Designing a nanobody against UPF0102 protein BHAP_0762

The target is the UPF0102 protein BHAP_0762 from Bifidobacterium, possibly a single domain of it. The site under study combines a helical face with neighboring strands and loops, and the binder is a nanobody. All structures and outcomes here come from a structural model, so they are plausible predictions that no measurement has verified.

Target sequence: MNDVPPDQLTLQELYDAIADYTLPPAMLGVLGEHIAARWLEEHGYTVISRNWHSRFGELDLVVMNADRRLIFVEVKTRRSTRFGIPQESVTARKQANLKRTVAYWFMEPEHRIPHIGTRFDVIAILAPIGMEPTVNHIEGAF

Starting nanobody: QVQLVETGGGLVQPGGSLRLSCTASGFTFPIYYMTWYRQAPGKQRELVAVILIRNGRTNYTDSVRGRFTISRDNTKNMVYLQMNSLKPEDTAVYYCNVDLDSSWGQGTQVTVSS

Here is the predicted structure of the unmutated complex.
């Protein structure tokens, strides 16, 4: 049935997939990251890197905006707001880990990308079952 | 509040050398890397070099690789840029940064001309 990889789906198709009650819980974050990437592309960003891993940490997305600022994006996906709305906060420990991981991201030869500066953003996605998700883009989250 | 002070710029002939210094202070957070950027007249600012604080690994934009060396003083929040074999295309205002969480300093002008 779903023989199309998520990176080939339109934003609406991703919205339909994440809202499906049969979606395995383990796939929620995966679809959330695909939604964030496609949503950013539709909002004028260019995706540079996805799910970059190192022994020191992980980066969900790296994108470039129209001004050629390089932006590191943390994606958060939730089914409900039952335990508050932690959509925009990133703990001090996570912030430190992300900053360290960015440093190592810059050490890769393929990441010698001209840019005017950097920023760190959060994409918070509220994805209730059976409803269209809400995407909240928090620029300069920290 | 983060404070960045760049020094060491000047007028130099092609083929010459300059050493830039950056003093960084006012941090309330750990620093993981420091950078040099430059902005030539009429152009966008661009990354020149980066150095990791923990282990001293470096990376450079292709146009300066082999000619410029970024380094730091392990006992201070200071970073240097040694610029050798300077070319007119290196003419720019040079800025340091602690990336992701700093404002920009005034920069230091480097002018390479006969």
């Amino acid at each position: 049935m779903n023989d199309v990889p998520p990176d080939q789906l339109t934003l609406q198709e991703l919205y339909d997939a994440i809202a499906d009650y049969t979606l395995p819980p383990a796939m929620l974050g995966v679809l959330g990251e695909h939604i964030a990437a496609r949503w950013l592309e539709e909002h004028g960003y260019t995706v540079i890197s996805r799910n970059w891993h190192s022994r020191f940490g992980e980066l969900d997305l790296v994108v470039m905006n129209a001004d050629r600022r390089l932006i590191f994006v943390e994606v958060k996906t939730r089914r409900s707001t039952r335990f508050g709305i932690p959509q925009e906060s990133v703990t001090a420990r996570k912030q430190a880990n992300l900053k360290r991981t960015v440093a190592y991201w810059f050490m890769e030869p393929e990441h010698r990308i001209p840019h005017i500066g950097t920023r760190f953003d959060v994409i918070a996605i509220l994805a209730p079952i059976g409803m269209e998700p809400t995407v909240n883009h928090i620029e300069g989250a920290f | 509040q983060v404070q960045l002070v760049e020094t060491g710029g000047g007028l130099v002939q092609p083929g010459g050398s300059l050493r830039l210094s950056c003093t960084a202070s006012g941090f309330t957070f750990p620093i993981y890397y420091m950078t040099w950027y430059r902005q030539a007249p009429g152009k966008q600012r661009e990354l020149v070099a980066v150095i990791l604080i923990r282990n001293g690994r470096t990376n450079y934009t292709d146009s300066v690789r082999g000619r410029f060396t970024i380094s730091r003083d392990n006992t201070k929040n200071m970073v240097y840029l040694q610029m050798n074999s300077l070319k007119p295309e290196d003419t720019a205002v040079y800025y340091c940064n602690v990336d992701l969480d700093s404002s920009w300093g005034q920069g230091t002008q480097v002018t390479v001309s006969s």

Residues are numbered sequentially along each chain, without an antibody numbering scheme. At the start, the binder's CDR1 and CDR2 loops cover the target helix spanning A96 to M107, its framework meets the target's loop residues R112, H115 and I116, and CDR3 reaches the strand carrying target T118. Mutations are always in the binder, and each design is compared with the parent, the best design up to that point.

What does Y33F/R57Q do to the starting nanobody? It is computed to be unfavorable. In the parent, Y33 in CDR1 lies against target V102, A103 and F106, and R57 in CDR2 against target M107. The design removes a hydroxyl and a positive charge, but the model cannot place it reliably, so contacts do not show which loss matters.

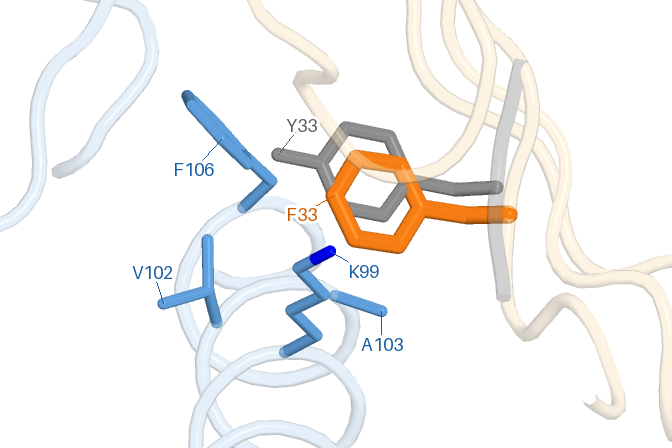
Y33F beside target K99, V102, A103 and F106, with the old side chain gray, the new one orange and target residues blue. Each close-up shows one of several predicted models, with close polar atoms joined by dashes; the description keeps to bonds found in a majority of the models.

How does L52I/N55D, in CDR2, compare? This pair is computed to be strongly favorable, and both mutations enter the parent. I52 covers the same target residues as the leucine did: A103, Y104 and M107. N55 only grazed target Y104, whereas D55 hydrogen bonds to it. A carboxylate is a good acceptor for a tyrosine hydroxyl, and branched isoleucine may fit the helix more snugly, though neither effect is isolated.

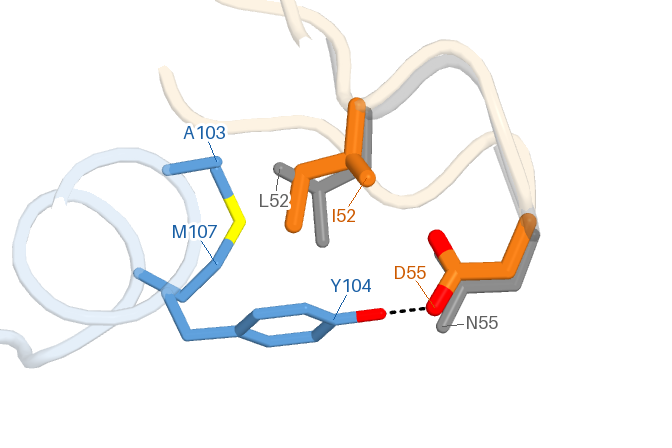
L52I/N55D with target A103, Y104 and M107.

What follows from R57Q/L100V/D101S? The combination is computed to be strongly unfavorable. Q57 gives up most of the arginine's packing on target Y104 and M107. In CDR3, V100 keeps target F120 but exchanges F72 and F142 for T118 and R119. D101 had a salt bridge to target R69 and hydrogen bonds to T118, while serine merely brushes T118. These losses together may outweigh any gain.

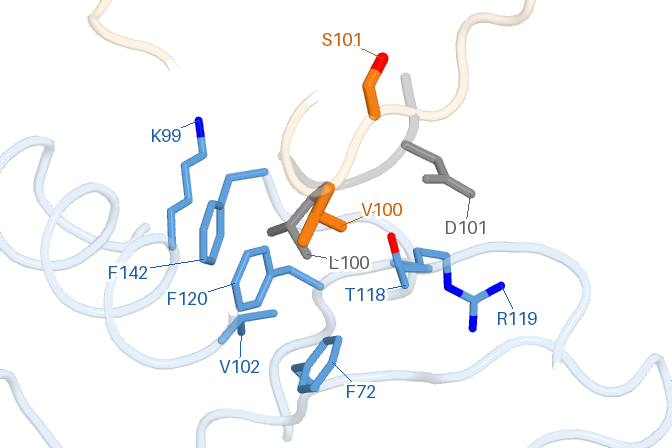
L100V/D101S near target F72, T118, R119, F120 and F142.

What happens with I53G/R54G in CDR2? The result is computed to be strongly unfavorable, with no dependable binding position. The parent's I53 has no lasting target contact, while R54 rests on target F56, close to the like-charged target R55. Adjacent glycines remove that packing and may leave the loop too flexible to present I52 and D55.

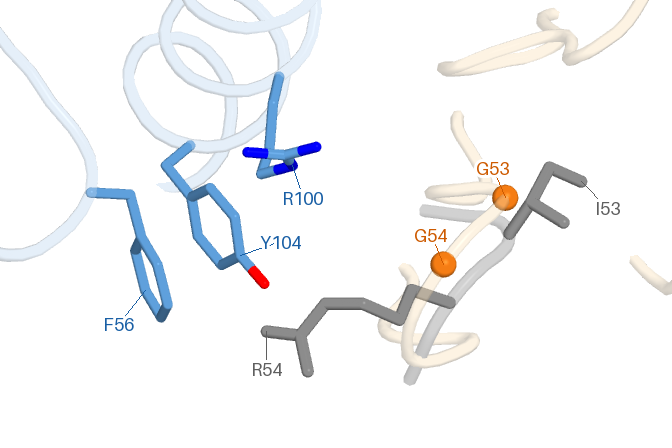
I53G/R54G with target F56, R100 and Y104.

How does F29G/I52L fare? It is computed to be strongly unfavorable, and the model settles on no clear complex. F29 in CDR1 only skims target K99, whereas I52 sits on target A103, Y104 and M107. Returning to leucine may spoil that fit, but the accompanying glycine prevents a firm attribution.

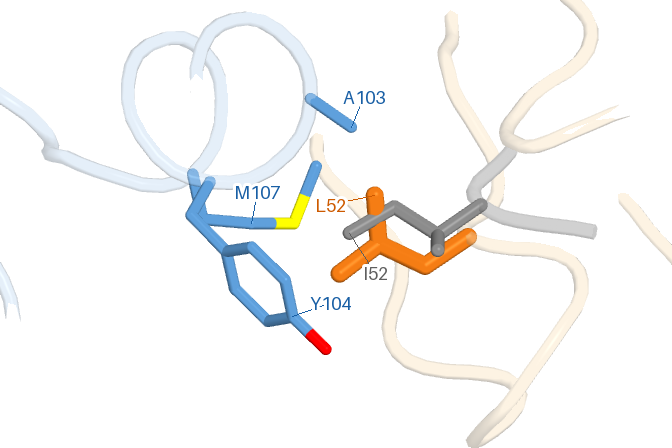
I52L against target A103, Y104 and M107.

What is the effect of I52G/L100W/D101H? This design is computed to be strongly unfavorable and cannot be placed with confidence. Glycine removes the side chain covering the target helix, tryptophan adds bulk where L100 met target F72, F120 and F142, and histidine lacks the negative charge that paired with target R69. Any of these could contribute.

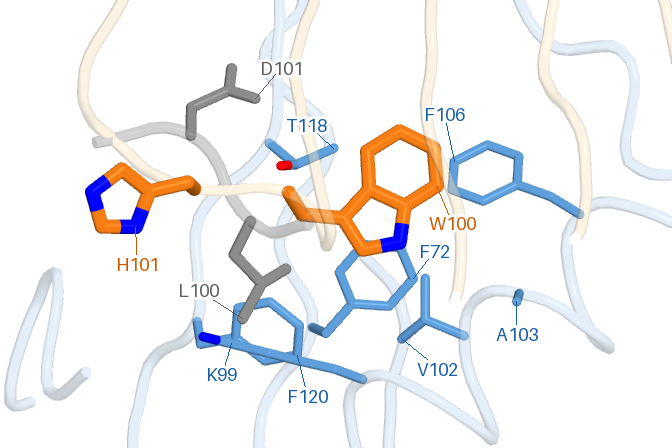
L100W/D101H near target F72, F106, T118 and F120.

Where does I52F/R57Y lead? The pair is computed to be strongly unfavorable, leaving the binding position uncertain. Both original side chains lie against target Y104 and M107. Two rigid aromatic rings may crowd a surface that accommodated a compact isoleucine and a flexible arginine.

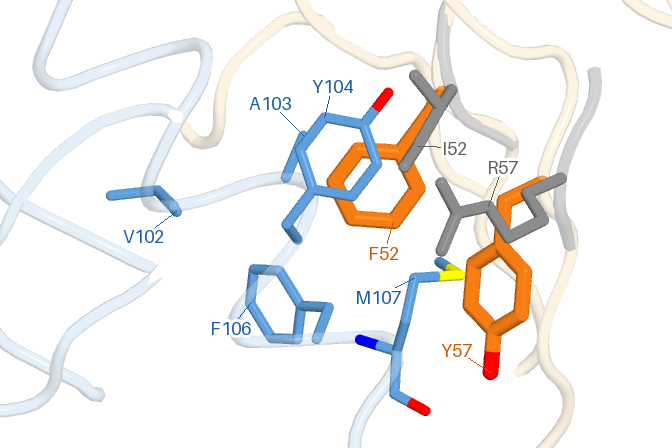
I52F/R57Y laid onto the parent's pose, with target A103, Y104, F106 and M107.

What does F29H/D55L change? Its effect is computed to be strongly unfavorable, and no reliable complex emerges. Histidine alters a marginal contact with target K99, while leucine cannot reproduce D55's hydrogen bond to target Y104. Losing that bond is a plausible cause, although it is not tested alone.

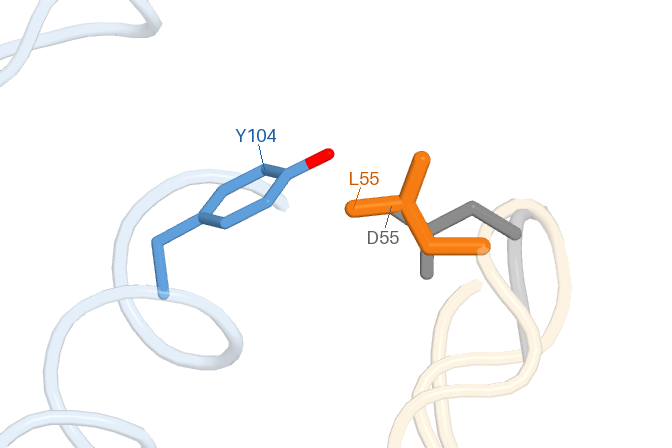
D55L beside target Y104.

How does the model treat I52L/R54V/D101P? Together these are computed to be strongly unfavorable. L52 still meets target A103, Y104 and M107, but V54 leaves target F56 and only grazes Y104. Proline, lacking both a charge and a backbone NH, loses D101's salt bridge to target R69 and hydrogen bonds to T118. The unchanged D55 also loses its bond to target Y104. Framework Q44 gains contact with target R68, apparently too little to compensate.

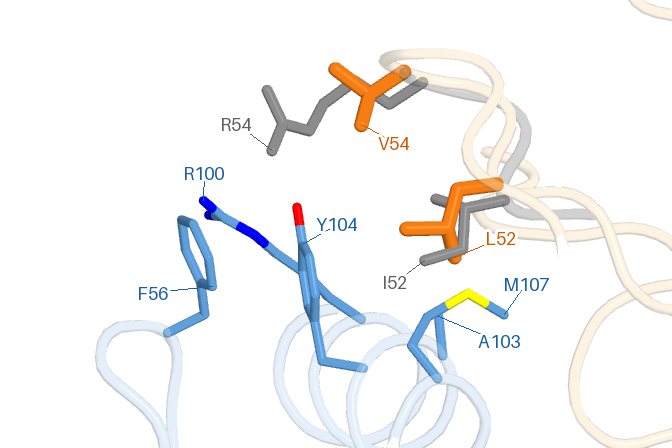
I52L/R54V with target F56, A103, Y104 and M107.

What comes of Y33F/R57Q/L100V? This set is computed to be favorable, and all three mutations are carried forward. F33 keeps the tyrosine's contacts with target V102, A103 and F106, a nonpolar patch suited to a plain ring. Q57 loosens its hold on target Y104 and M107 but removes a positive charge near target R55. V100 lies against target F72, T118, R119 and F120, giving up F142. Each mutation appeared in an unfavorable design earlier, so its value seems to depend on the rest of the sequence.

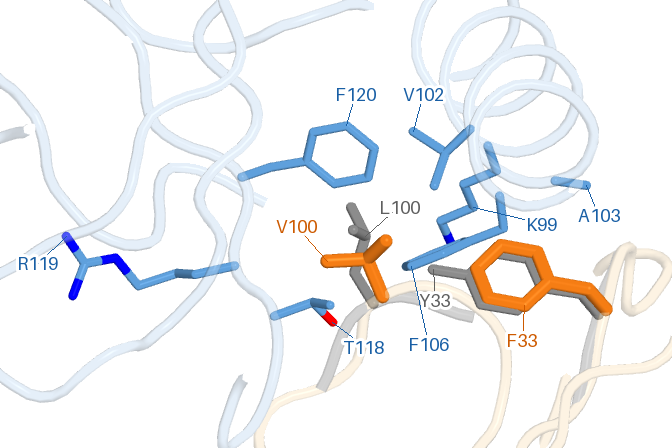
Y33F/L100V with target V102, A103, F106, T118, R119 and F120.

What does Y32Q/D101S do to this parent? It is computed to be favorable and becomes the new parent. Q32 in CDR1 retains target K99 and R100 but loses A96. D101 by now only brushes target T118, as does S101, so the serine probably sacrifices less than it did before. The contacts do not explain the gain itself.

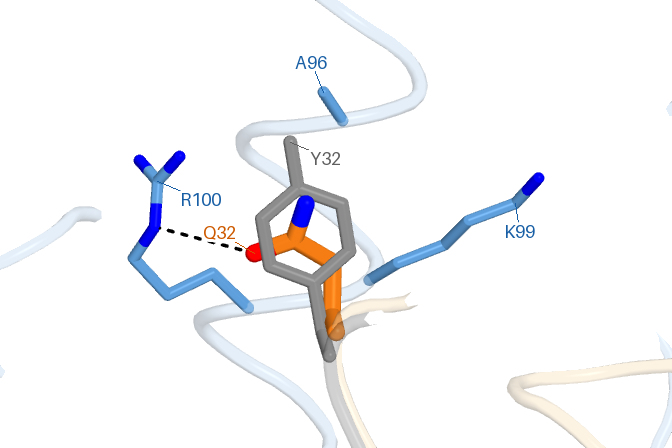
Y32Q beside target A96, K99 and R100.

How does D55L/T58R perform? The design is computed to be strongly unfavorable. D55 both hydrogen bonds to and rests against target Y104, whereas leucine makes only glancing contact. Position 58 in CDR2 stays at the fringe of target M107 with either side chain, and V100 loses target F72. Both designs containing D55L fare poorly, which suggests that the polar bond matters.

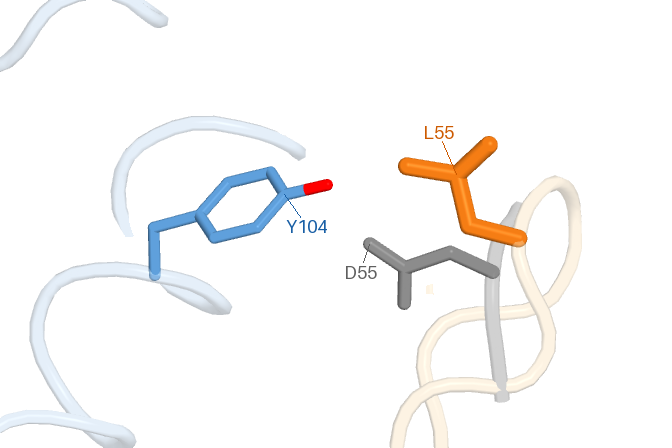
D55L next to target Y104.

What results from F29H/R54K/Q57Y? The trio is computed to be strongly unfavorable. H29 turns packing on target K99 into a hydrogen bond, and Y57 settles against target Y104. However, K54 loses the arginine's contact with target F56 and sits near the like-charged target R100, while framework Y37 loses target I116. Repulsion and lost packing may outweigh the new contacts.

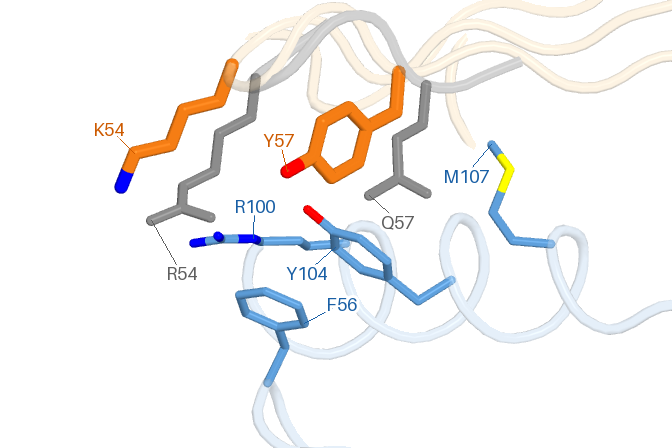
R54K/Q57Y with target F56, R100, Y104 and M107.

What is the outcome of Q32Y/I52W? It is computed to be strongly unfavorable, with no trustworthy placement. Tyrosine has already fitted beside target K99 and R100 in earlier parents, so suspicion falls on tryptophan, which may be too large for I52's place on target A103, Y104 and M107.

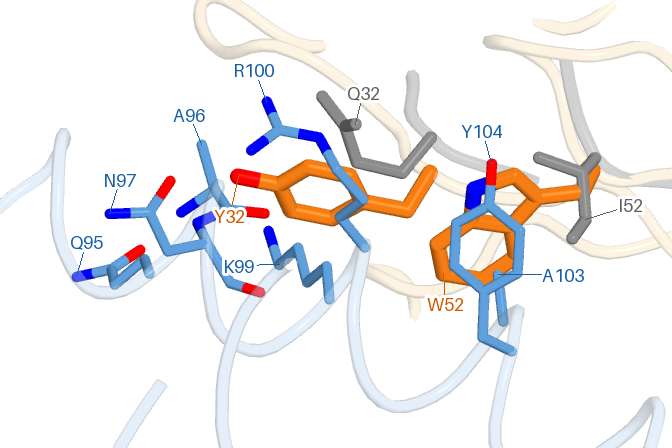
Q32Y/I52W laid onto the parent's pose, with target A96, K99, R100, A103 and Y104.

What about F29G/P30E/Q32Y, in CDR1? These mutations are computed to be favorable, and the parent takes on all three. Y32 regains target A96 while keeping K99 and R100, whose long side chains can lie along an aromatic ring. G29 gives up the phenylalanine's contact with target K99, and position 30 makes no lasting contact before or after. A more adaptable loop or a negative charge near this basic patch might help, but the contributions cannot be separated.

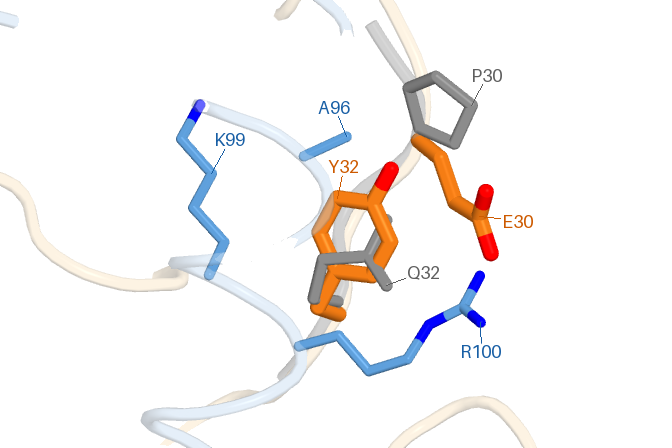
P30E/Q32Y near target A96, K99 and R100.

How does Y32G/I52F turn out? This pair is computed to be strongly unfavorable, and its position on the target is unresolved. Glycine strips away the packing on target A96, K99 and R100, while phenylalanine again puts a ring where I52 meets target A103, Y104 and M107. Both changes could disturb the fit along the helix.

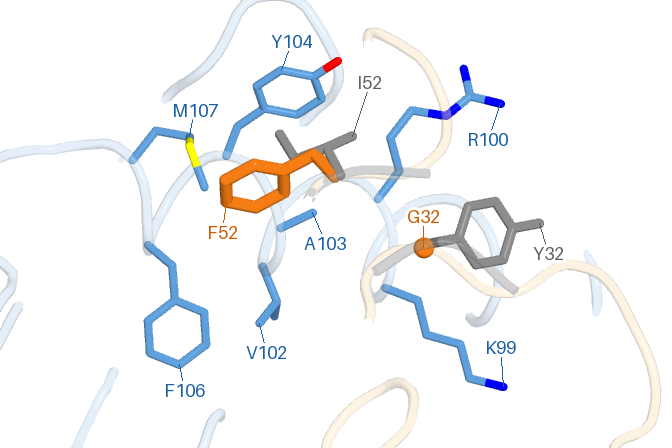
Y32G/I52F laid onto the parent's pose, with target K99, R100, A103, Y104 and M107.

What does Y32L/N59L bring? It is computed to be strongly unfavorable, again without a dependable complex. Leucine replaces the ring lying on target A96, K99 and R100. In CDR2, N59 rests on target M107 and hydrogen bonds to the backbone of F106 and M107, bonds a leucine side chain cannot make. Either change may be responsible.

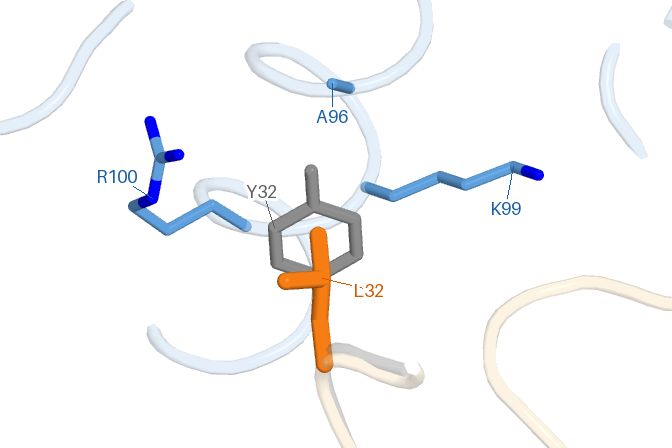
Y32L beside target A96, K99 and R100.

The best design overall carries F29G/P30E/Y33F/L52I/N55D/R57Q/L100V/D101S, with Y32 restored. It is computed to be strongly favorable relative to the start, and its interface is predicted with confidence.

Final nanobody: QVQLVETGGGLVQPGGSLRLSCTASGFTGEIYFMTWYRQAPGKQRELVAVIIIRDGQTNYTDSVRGRFTISRDNTKNMVYLQMNSLKPEDTAVYYCNVDVSSSWGQGTQVTVSS

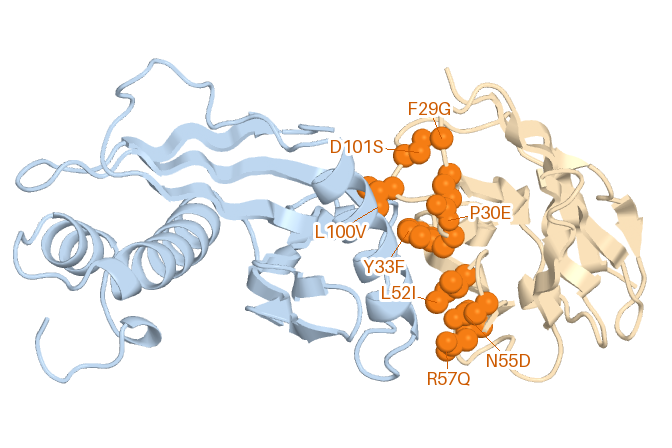
The whole final complex, with the target pale blue, the binder pale orange and side chains that differ from the start shown as orange spheres.

The predictions favor a binder that covers the target helix with closely fitted side chains. That means isoleucine at binder position 52 against target A103, Y104 and M107, an aromatic ring at 33 against target V102, A103 and F106, and tyrosine at 32, though glutamine is tolerated, along target K99 and R100. Binder D55 supplies a hydrogen bond to target Y104, and binder N59 bonds to the target backbone at F106 and M107. A modest aliphatic residue such as valine at binder position 100 suits target F72 and the T118 to F120 strand. The framework contacts, never mutated here, persist: binder Y37 and R45 hydrogen bond to target H115 and I116, and binder D62 pairs with target R112.

The predictions disfavor designs that put glycine, leucine or an aromatic at binder position 52, leucine at 55 or 59, glycine or leucine at 32, tyrosine at 57 or tryptophan at 100, as well as those that replace binder R54. Because every design changes several residues, these preferences are inferences, best supported at positions 52 and 55, where the pattern repeats.